# Mutating a minibinder against an Alistipes TIR domain protein

Target, from a toll/interleukin-1 receptor (TIR) domain-containing protein of Alistipes: ISAITNILKNKYIDTKKGKRKIFISHSHSDKTIVDGFVKEILKVGCGFKDSDLFCTLDTSTIRTGDDFREKIIENMRDCDFIFLFISENYNQSDVCKNEMGAAWALENKRILPFTLPKITFEQMGFLNVVKQGASITDGNKLDELYQELCEFYEITPDWRSFNKAKGDFLDLVAKA

Starting 64-residue minibinder: GEEERREMERRLRVAAQIFDAYADNKSVHETILFVLRKIAEENPKFAEEIRRYYDRLKEKYDRR

The site centred on the target's helical stretch from Lys97 to Ala105, flanked by Arg69, Glu70, Ile73 and Arg77 on one side and Phe126 to Val129 on the other. The binder laid its first two helices across it. All structures and changes in binding here were predicted by computer, not measured.

## Step 1: Arg11 to Ser

With Arg11 changed to Ser, the modelled interface deteriorated sharply. This arginine, on binder helix 1, had hydrogen-bonded to the backbone of target Ala103, Leu106 and Lys109. Serine probably could not reach that far, and the variant had no reliable pose.

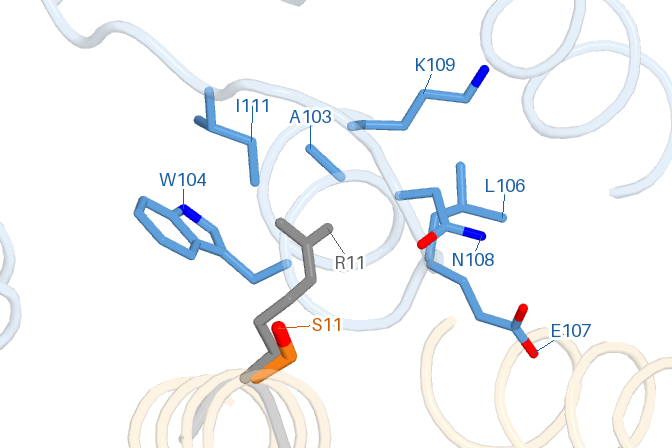
Arg11 to Ser overlaid on the earlier pose near target Ala103, Leu106 and Lys109, with the old side chain gray, the new one orange and target residues blue. These views use one predicted model apiece and draw its polar contacts as dashes; a bond that most other predictions lack is treated as absent in the text.

## Step 2: Arg10 to Glu

Arg10 to Glu scored about level with the working design, still the starting sequence, and was not kept. Arg10 had only grazed target Gln132, and the glutamate made no consistent contact, which likely explains why reversing the charge mattered so little.

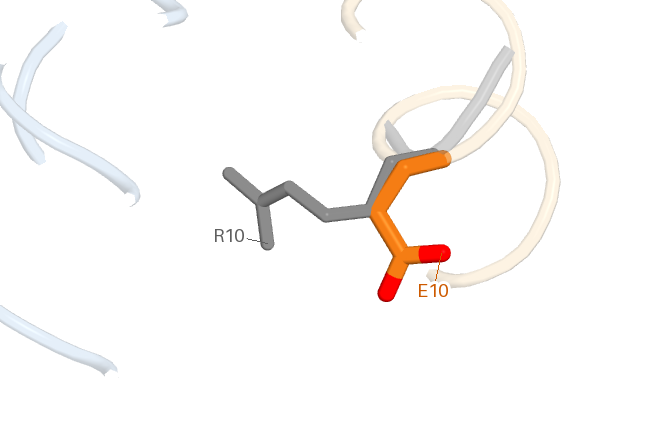
Arg10 to Glu, with the old binder overlaid on the new pose and no target residue near enough to draw.

## Step 3: Arg11 to Val

Arg11 to Val gave a much poorer predicted binder, with no dependable placement. Valine's short, nonpolar side chain cannot donate hydrogen bonds, so it presumably left the target's backbone carbonyls without their partner.

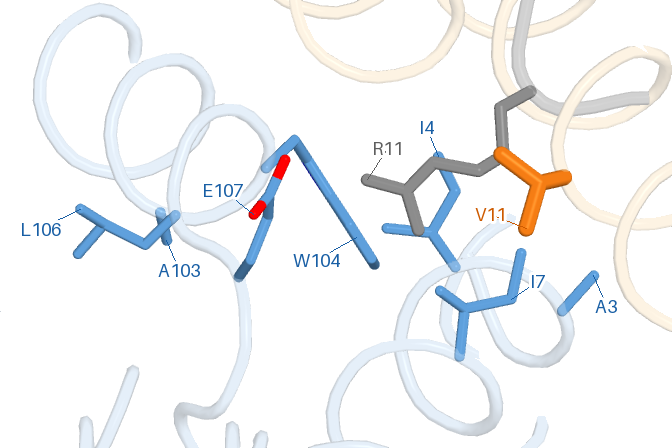
Arg11 to Val, with target Ala103, Trp104, Leu106 and Glu107.

## Step 4: Ile32 to Val

Ile32 to Val, on helix 2, scored below the working design. Both residues rested against target Gly101, so the contacts alone did not explain the drop. Valine, one carbon smaller, may have covered that exposed patch of backbone less snugly.

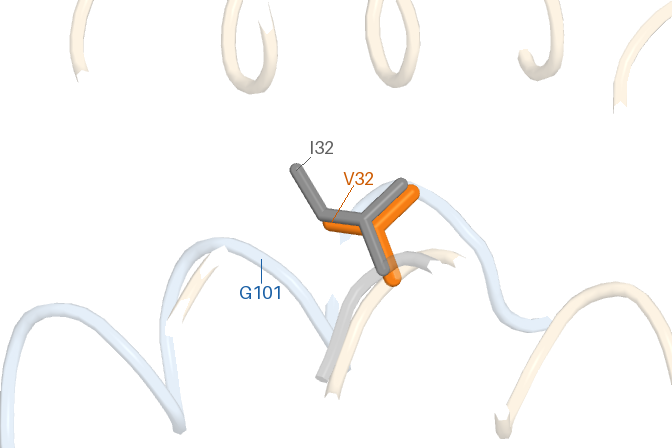
Ile32 to Val beside target Gly101.

## Step 5: Ser27 to Asp and Val35 to Ala

The modelled interface deteriorated badly under Ser27 to Asp plus Val35 to Ala, and no trustworthy pose emerged. Ser27 had hydrogen-bonded to target Arg69 and Asn98, while Val35 had nestled among target Ile73, Ala102, Ala105 and Leu106. Disturbing either the polar contacts or the hydrophobic pocket could have been responsible.

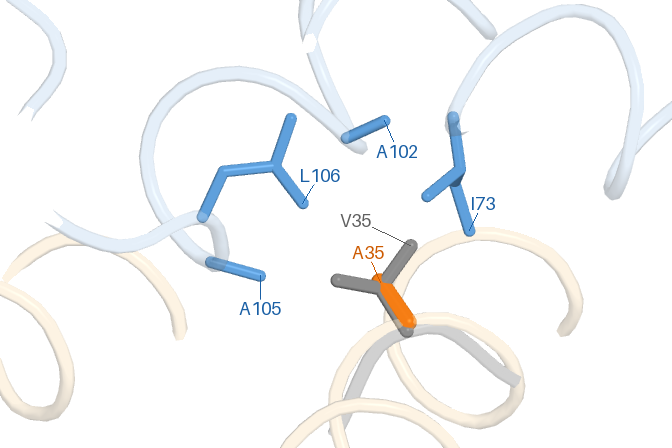
Val35 to Ala among target Ile73, Ala102, Ala105 and Leu106.

## Step 6: Ile32 to Leu and Phe34 to Ile

Ile32 to Leu with Phe34 to Ile scored far below the working design. Ile32 had covered target Gly101, and Phe34 had lain across target Arg69, Glu70 and Ile73. Both replacements stayed hydrophobic, suggesting that shape mattered, but the pose was too uncertain to show which was at fault.

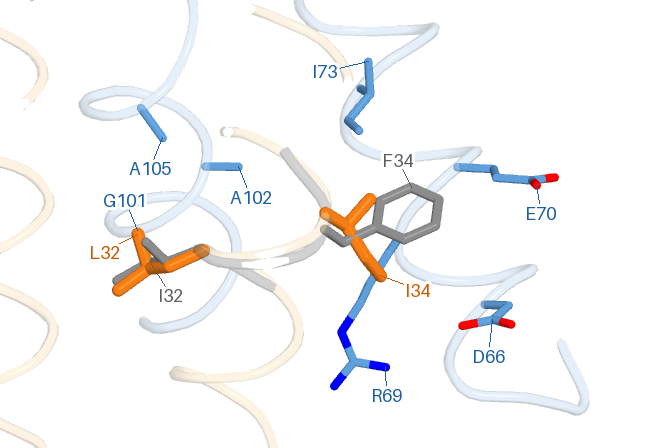
Ile32 to Leu and Phe34 to Ile overlaid on the earlier pose, with target Gly101, Arg69, Glu70 and Ile73.

## Step 7: Ile18 to Trp

Ile18 to Trp made a far poorer predicted binder that could not be placed with confidence. Ile18, on helix 1, had sat against target Trp104. A second bulky indole there probably needed more room than the interface offered.

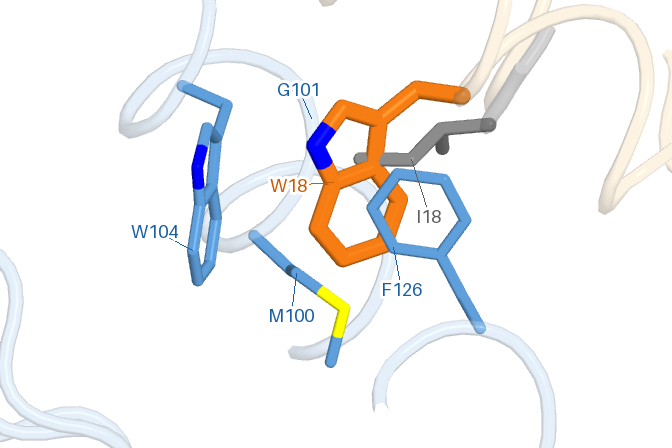
Ile18 to Trp near target Met100, Trp104 and Phe126.

## Step 8: Val28 to Ile and Val35 to Ala

Combining Val28 to Ile with Val35 to Ala scored below the working design. Ile28 kept valine's contact with target Lys97, but Ala35 reached only Ile73 in the target's pocket, and binder Ala15 lost touch with target Ala105. An underfilled pocket seemed the likelier cause, although neither mutation was tested alone.

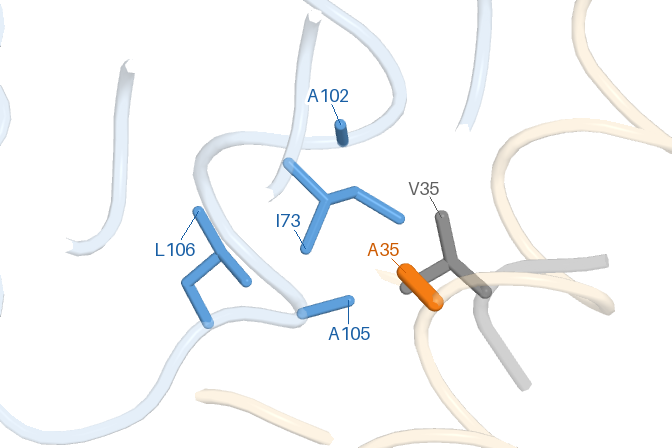
Val35 to Ala, with target Ile73, Ala102, Ala105 and Leu106.

## Step 9: Asn25 to Glu and Phe34 to His

The modelled interface improved with Asn25 to Glu and Phe34 to His, and this variant became the working design. Asn25, in the loop between helices 1 and 2, had only brushed target Asp94 and Lys97. Glu25 lay along Lys97 and formed a salt bridge with it, despite the like charge of Asp94 nearby. His34 stayed against target Arg69, gave up Ile73 and hydrogen-bonded to Glu70.

Elsewhere, binder Ile18 met target Val130, binder Leu36 met target Ala105, and binder Tyr22 hydrogen-bonded to the backbone of target Phe126. Both mutations plausibly suited their charged surroundings, but the credit could not be divided.

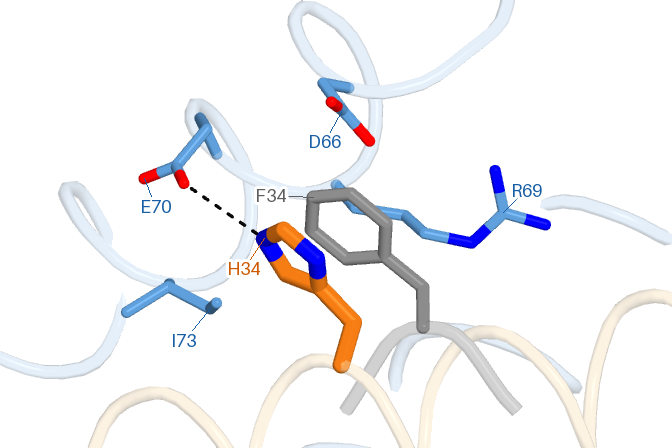
Phe34 to His beside target Arg69, Glu70 and Ile73.

## Step 10: Val35 to Thr

Val35 to Thr left predicted binding essentially unchanged and was not carried forward. Threonine retained target Ile73, Ala105 and Leu106 but lost Ala102. Helix 1 contacts also shifted, with binder Arg11 and Tyr22 losing hydrogen bonds to the backbone of target Leu106 and Phe126, respectively. Threonine's valine-like shape probably made its hydroxyl tolerable.

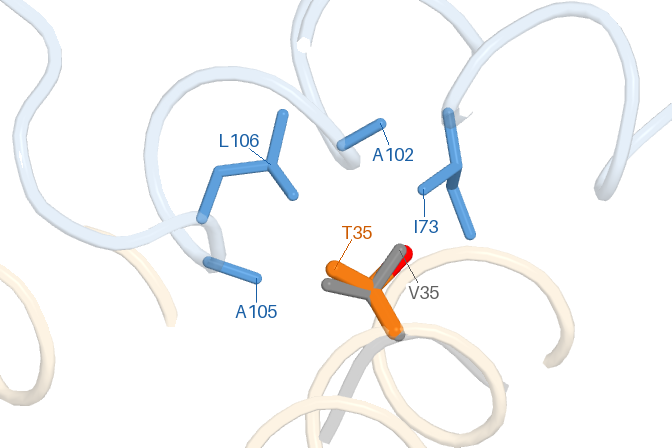
Val35 to Thr among target Ile73, Ala102, Ala105 and Leu106.

## Step 11: Glu25 to Ile and Thr31 to Tyr

Glu25 to Ile together with Thr31 to Tyr scored far below the working design, without a reliable pose. Isoleucine could not keep the salt bridge to target Lys97. Thr31 had hydrogen-bonded to target Arg69 and Asn98 while fitting against Ala102, a space likely too tight for tyrosine.

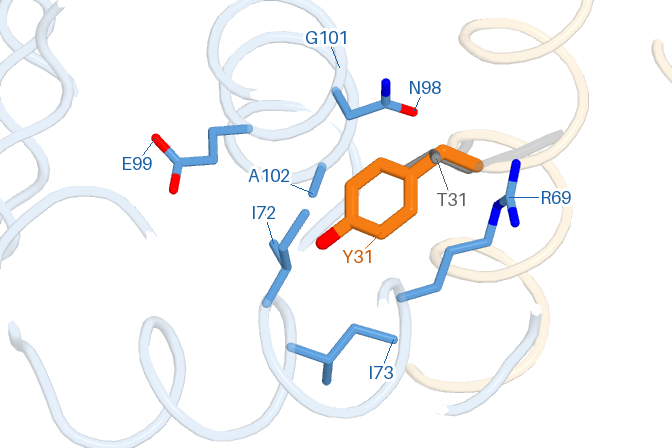
Thr31 to Tyr overlaid on the earlier pose, with target Arg69, Asn98 and Ala102.

## Step 12: Val35 to Leu

Under Val35 to Leu the modelled interface deteriorated severely, leaving no credible pose. Leucine is longer than valine and branches farther out, so it may have overfilled the pocket between target Ile73 and Ala105. Hydrophobicity alone was apparently not enough.

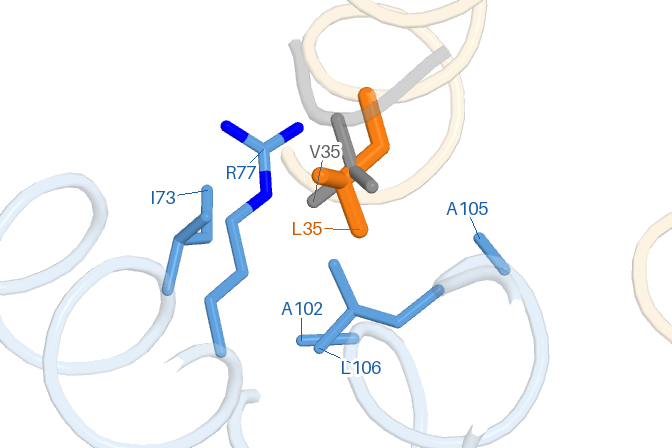
Val35 to Leu, with target Ile73, Ala102, Ala105 and Leu106.

## Step 13: Glu25 to Gln

Glu25 to Gln was a poorer predicted binder. The salt bridge and packing with target Lys97 gave way to a hydrogen bond, and the contacts gained by binder Tyr22 and Leu36 in step 9 disappeared. Since glutamine is nearly the same size, the negative charge seemed worth more than any repulsion from target Asp94 cost.

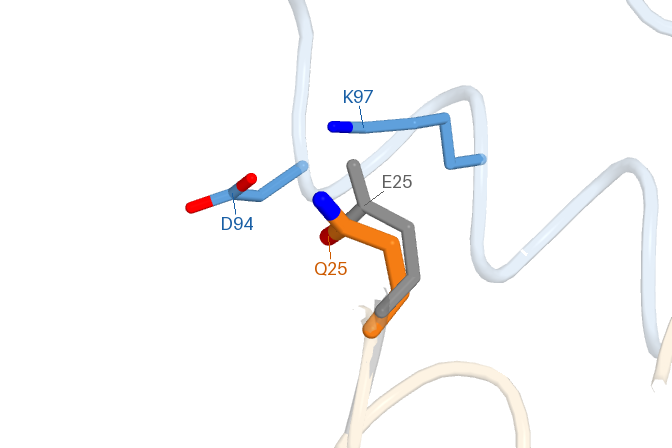
Glu25 to Gln near target Asp94 and Lys97.

## Step 14: Ile32 to Tyr

Ile32 to Tyr scored far below the working design and had no convincing placement. A large ring facing target Gly101 probably held the helices apart. Since the smaller valine had also done worse, this position appeared to need a close match in size.

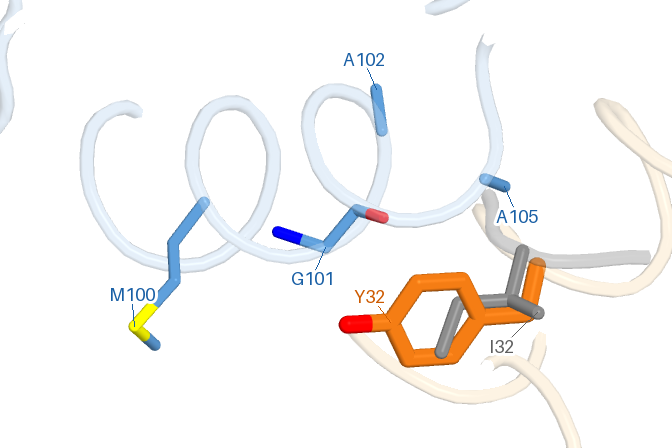
Ile32 to Tyr near target Met100, Gly101 and Ala105.

## Step 15: Ala21 to Asp

Ala21 to Asp produced a better predicted binder and became the working design. In the previous working design, Ala21, at the end of helix 1, had touched target Val129. Asp21 lay against target Phe126, Leu127 and Asn128, hydrogen-bonding to both the backbone and side chain of Asn128. A short carboxylate is a good acceptor for such NH groups, which likely explained the gain.

Binder Arg11 also added packing on target Trp104 and Leu106 and a hydrogen bond to the Trp104 backbone. Binder Val14 and Ile18 lost target Val130, and Tyr22 lost its hydrogen bond to target Phe126.

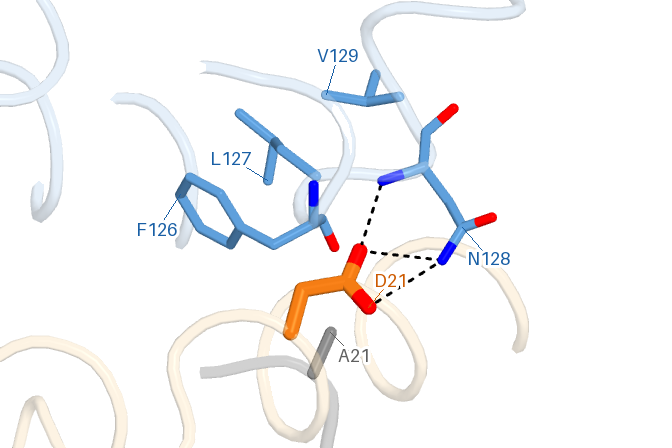
Ala21 to Asp beside target Phe126, Leu127, Asn128 and Val129.

## Step 16: Asp21 to Val and Glu42 to Met

With Asp21 to Val and Glu42 to Met, the modelled interface deteriorated greatly. Val21 touched only target Phe126, forfeiting the hydrogen bonds to Asn128. Met42 leaned on target Arg77 but could not replace glutamate's salt bridge, and binder Arg11 slipped off target Trp104. Losing polar anchors at opposite edges of the site probably compounded the damage.

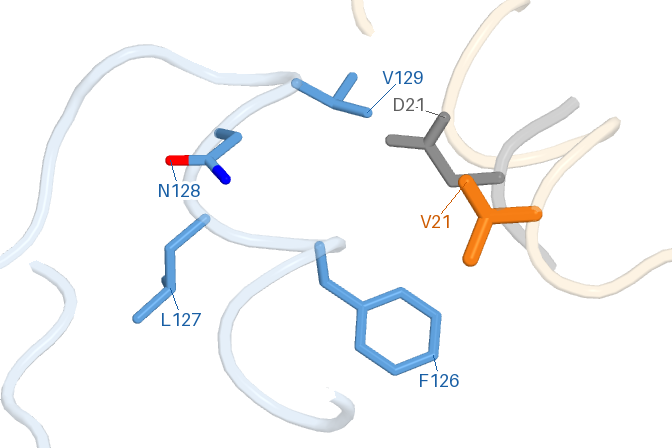
Asp21 to Val, with target Phe126, Leu127 and Asn128.

## Step 17: Thr31 to Tyr

Thr31 to Tyr alone scored far below the working design, and the pose was unreliable. The ring presumably could not fit where threonine had bonded to target Arg69 and Asn98. This mutation could therefore have been enough to explain step 11.

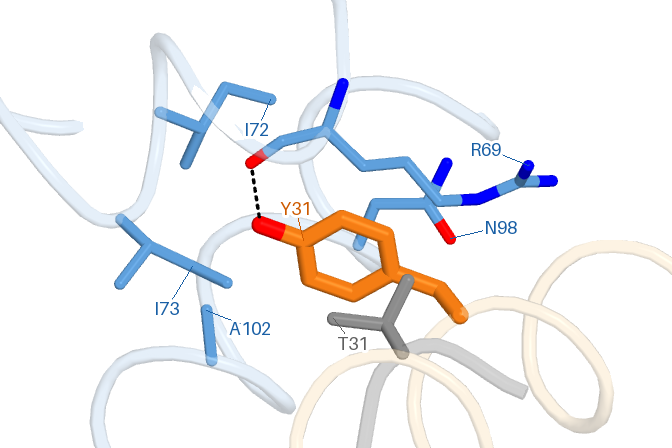
Thr31 to Tyr among target Arg69, Asn98 and Ala102.

## Step 18: Glu4 to Arg and Val35 to Glu

Glu4 to Arg plus Val35 to Glu gave a much poorer predicted binder with no dependable pose. Binder Glu4 had touched target Ile7 and formed a salt bridge with target Lys11, which arginine would tend to repel. Glu35 would have pushed a charge into the hydrophobic pocket. Either could account for the loss.

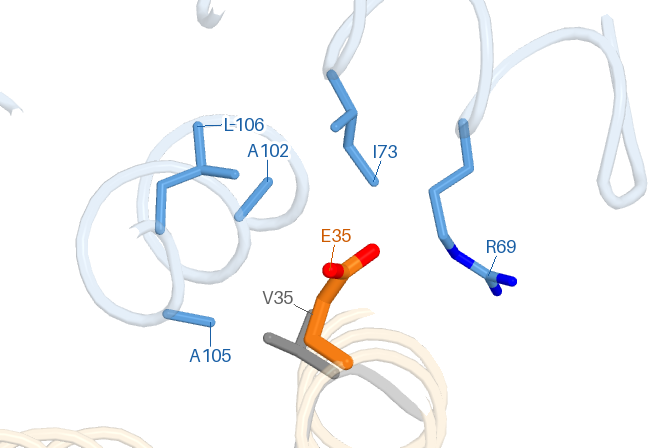
Val35 to Glu, with target Ile73, Ala102, Ala105 and Leu106.

## Step 19: Arg11 to Trp

The modelled interface deteriorated steeply with Arg11 to Trp, and the binder's position was uncertain. Arg11 had hydrogen-bonded to the backbone of target Trp104 and Leu106 while packing against both and Glu107. With small, branched and aromatic replacements all scoring far below it, arginine's reach and hydrogen-bonding tip looked more important than bulk.

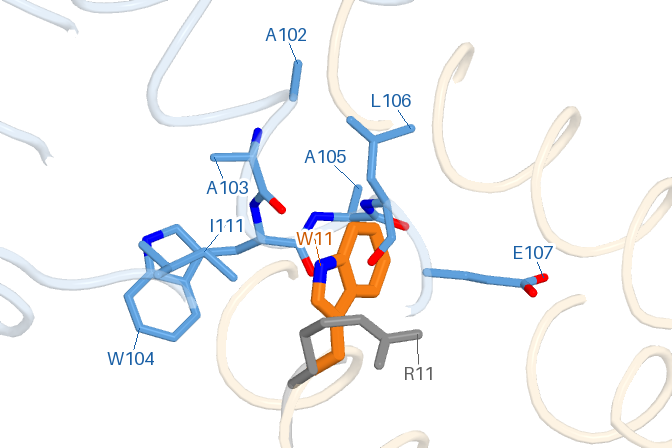
Arg11 to Trp overlaid on the earlier pose, with target Trp104, Leu106 and Glu107.

## The final design

The best design came from step 15 and carried Ala21 to Asp, Asn25 to Glu and Phe34 to His. It was a far better predicted binder than the start, with a confidently modelled interface.

Final sequence: GEEERREMERRLRVAAQIFDDYADEKSVHETILHVLRKIAEENPKFAEEIRRYYDRLKEKYDRR

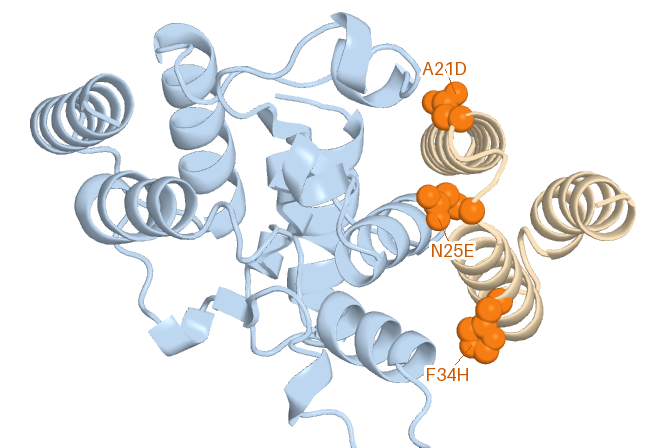
The final complex, with the target pale blue, the binder pale orange and side chains that differ from the start as orange spheres.

## What this target wants from a binder

The predictions favored a closely fitted centre: binder Ile18 against target Trp104, Ile32 over target Gly101, Thr31 between target Arg69 and Asn98, and Val35 in the pocket by target Ile73 and Ala105. Position 35 suited a small, beta-branched side chain, with threonine also tolerated.

Around that centre, they favored specific polar partners: binder Arg11 for the backbone near target Leu106, Asp21 for target Asn128 and Glu25 for target Lys97. Binder His34, Glu42 and Glu4 paired with target Glu70, Arg77 and Lys11, respectively, but were only ever changed alongside other mutations.

The predictions argued against large aromatics at binder positions 11, 18, 31 and 32, leucine at 35, trimming Ile32, and removing the charge of Arg11 or Glu25.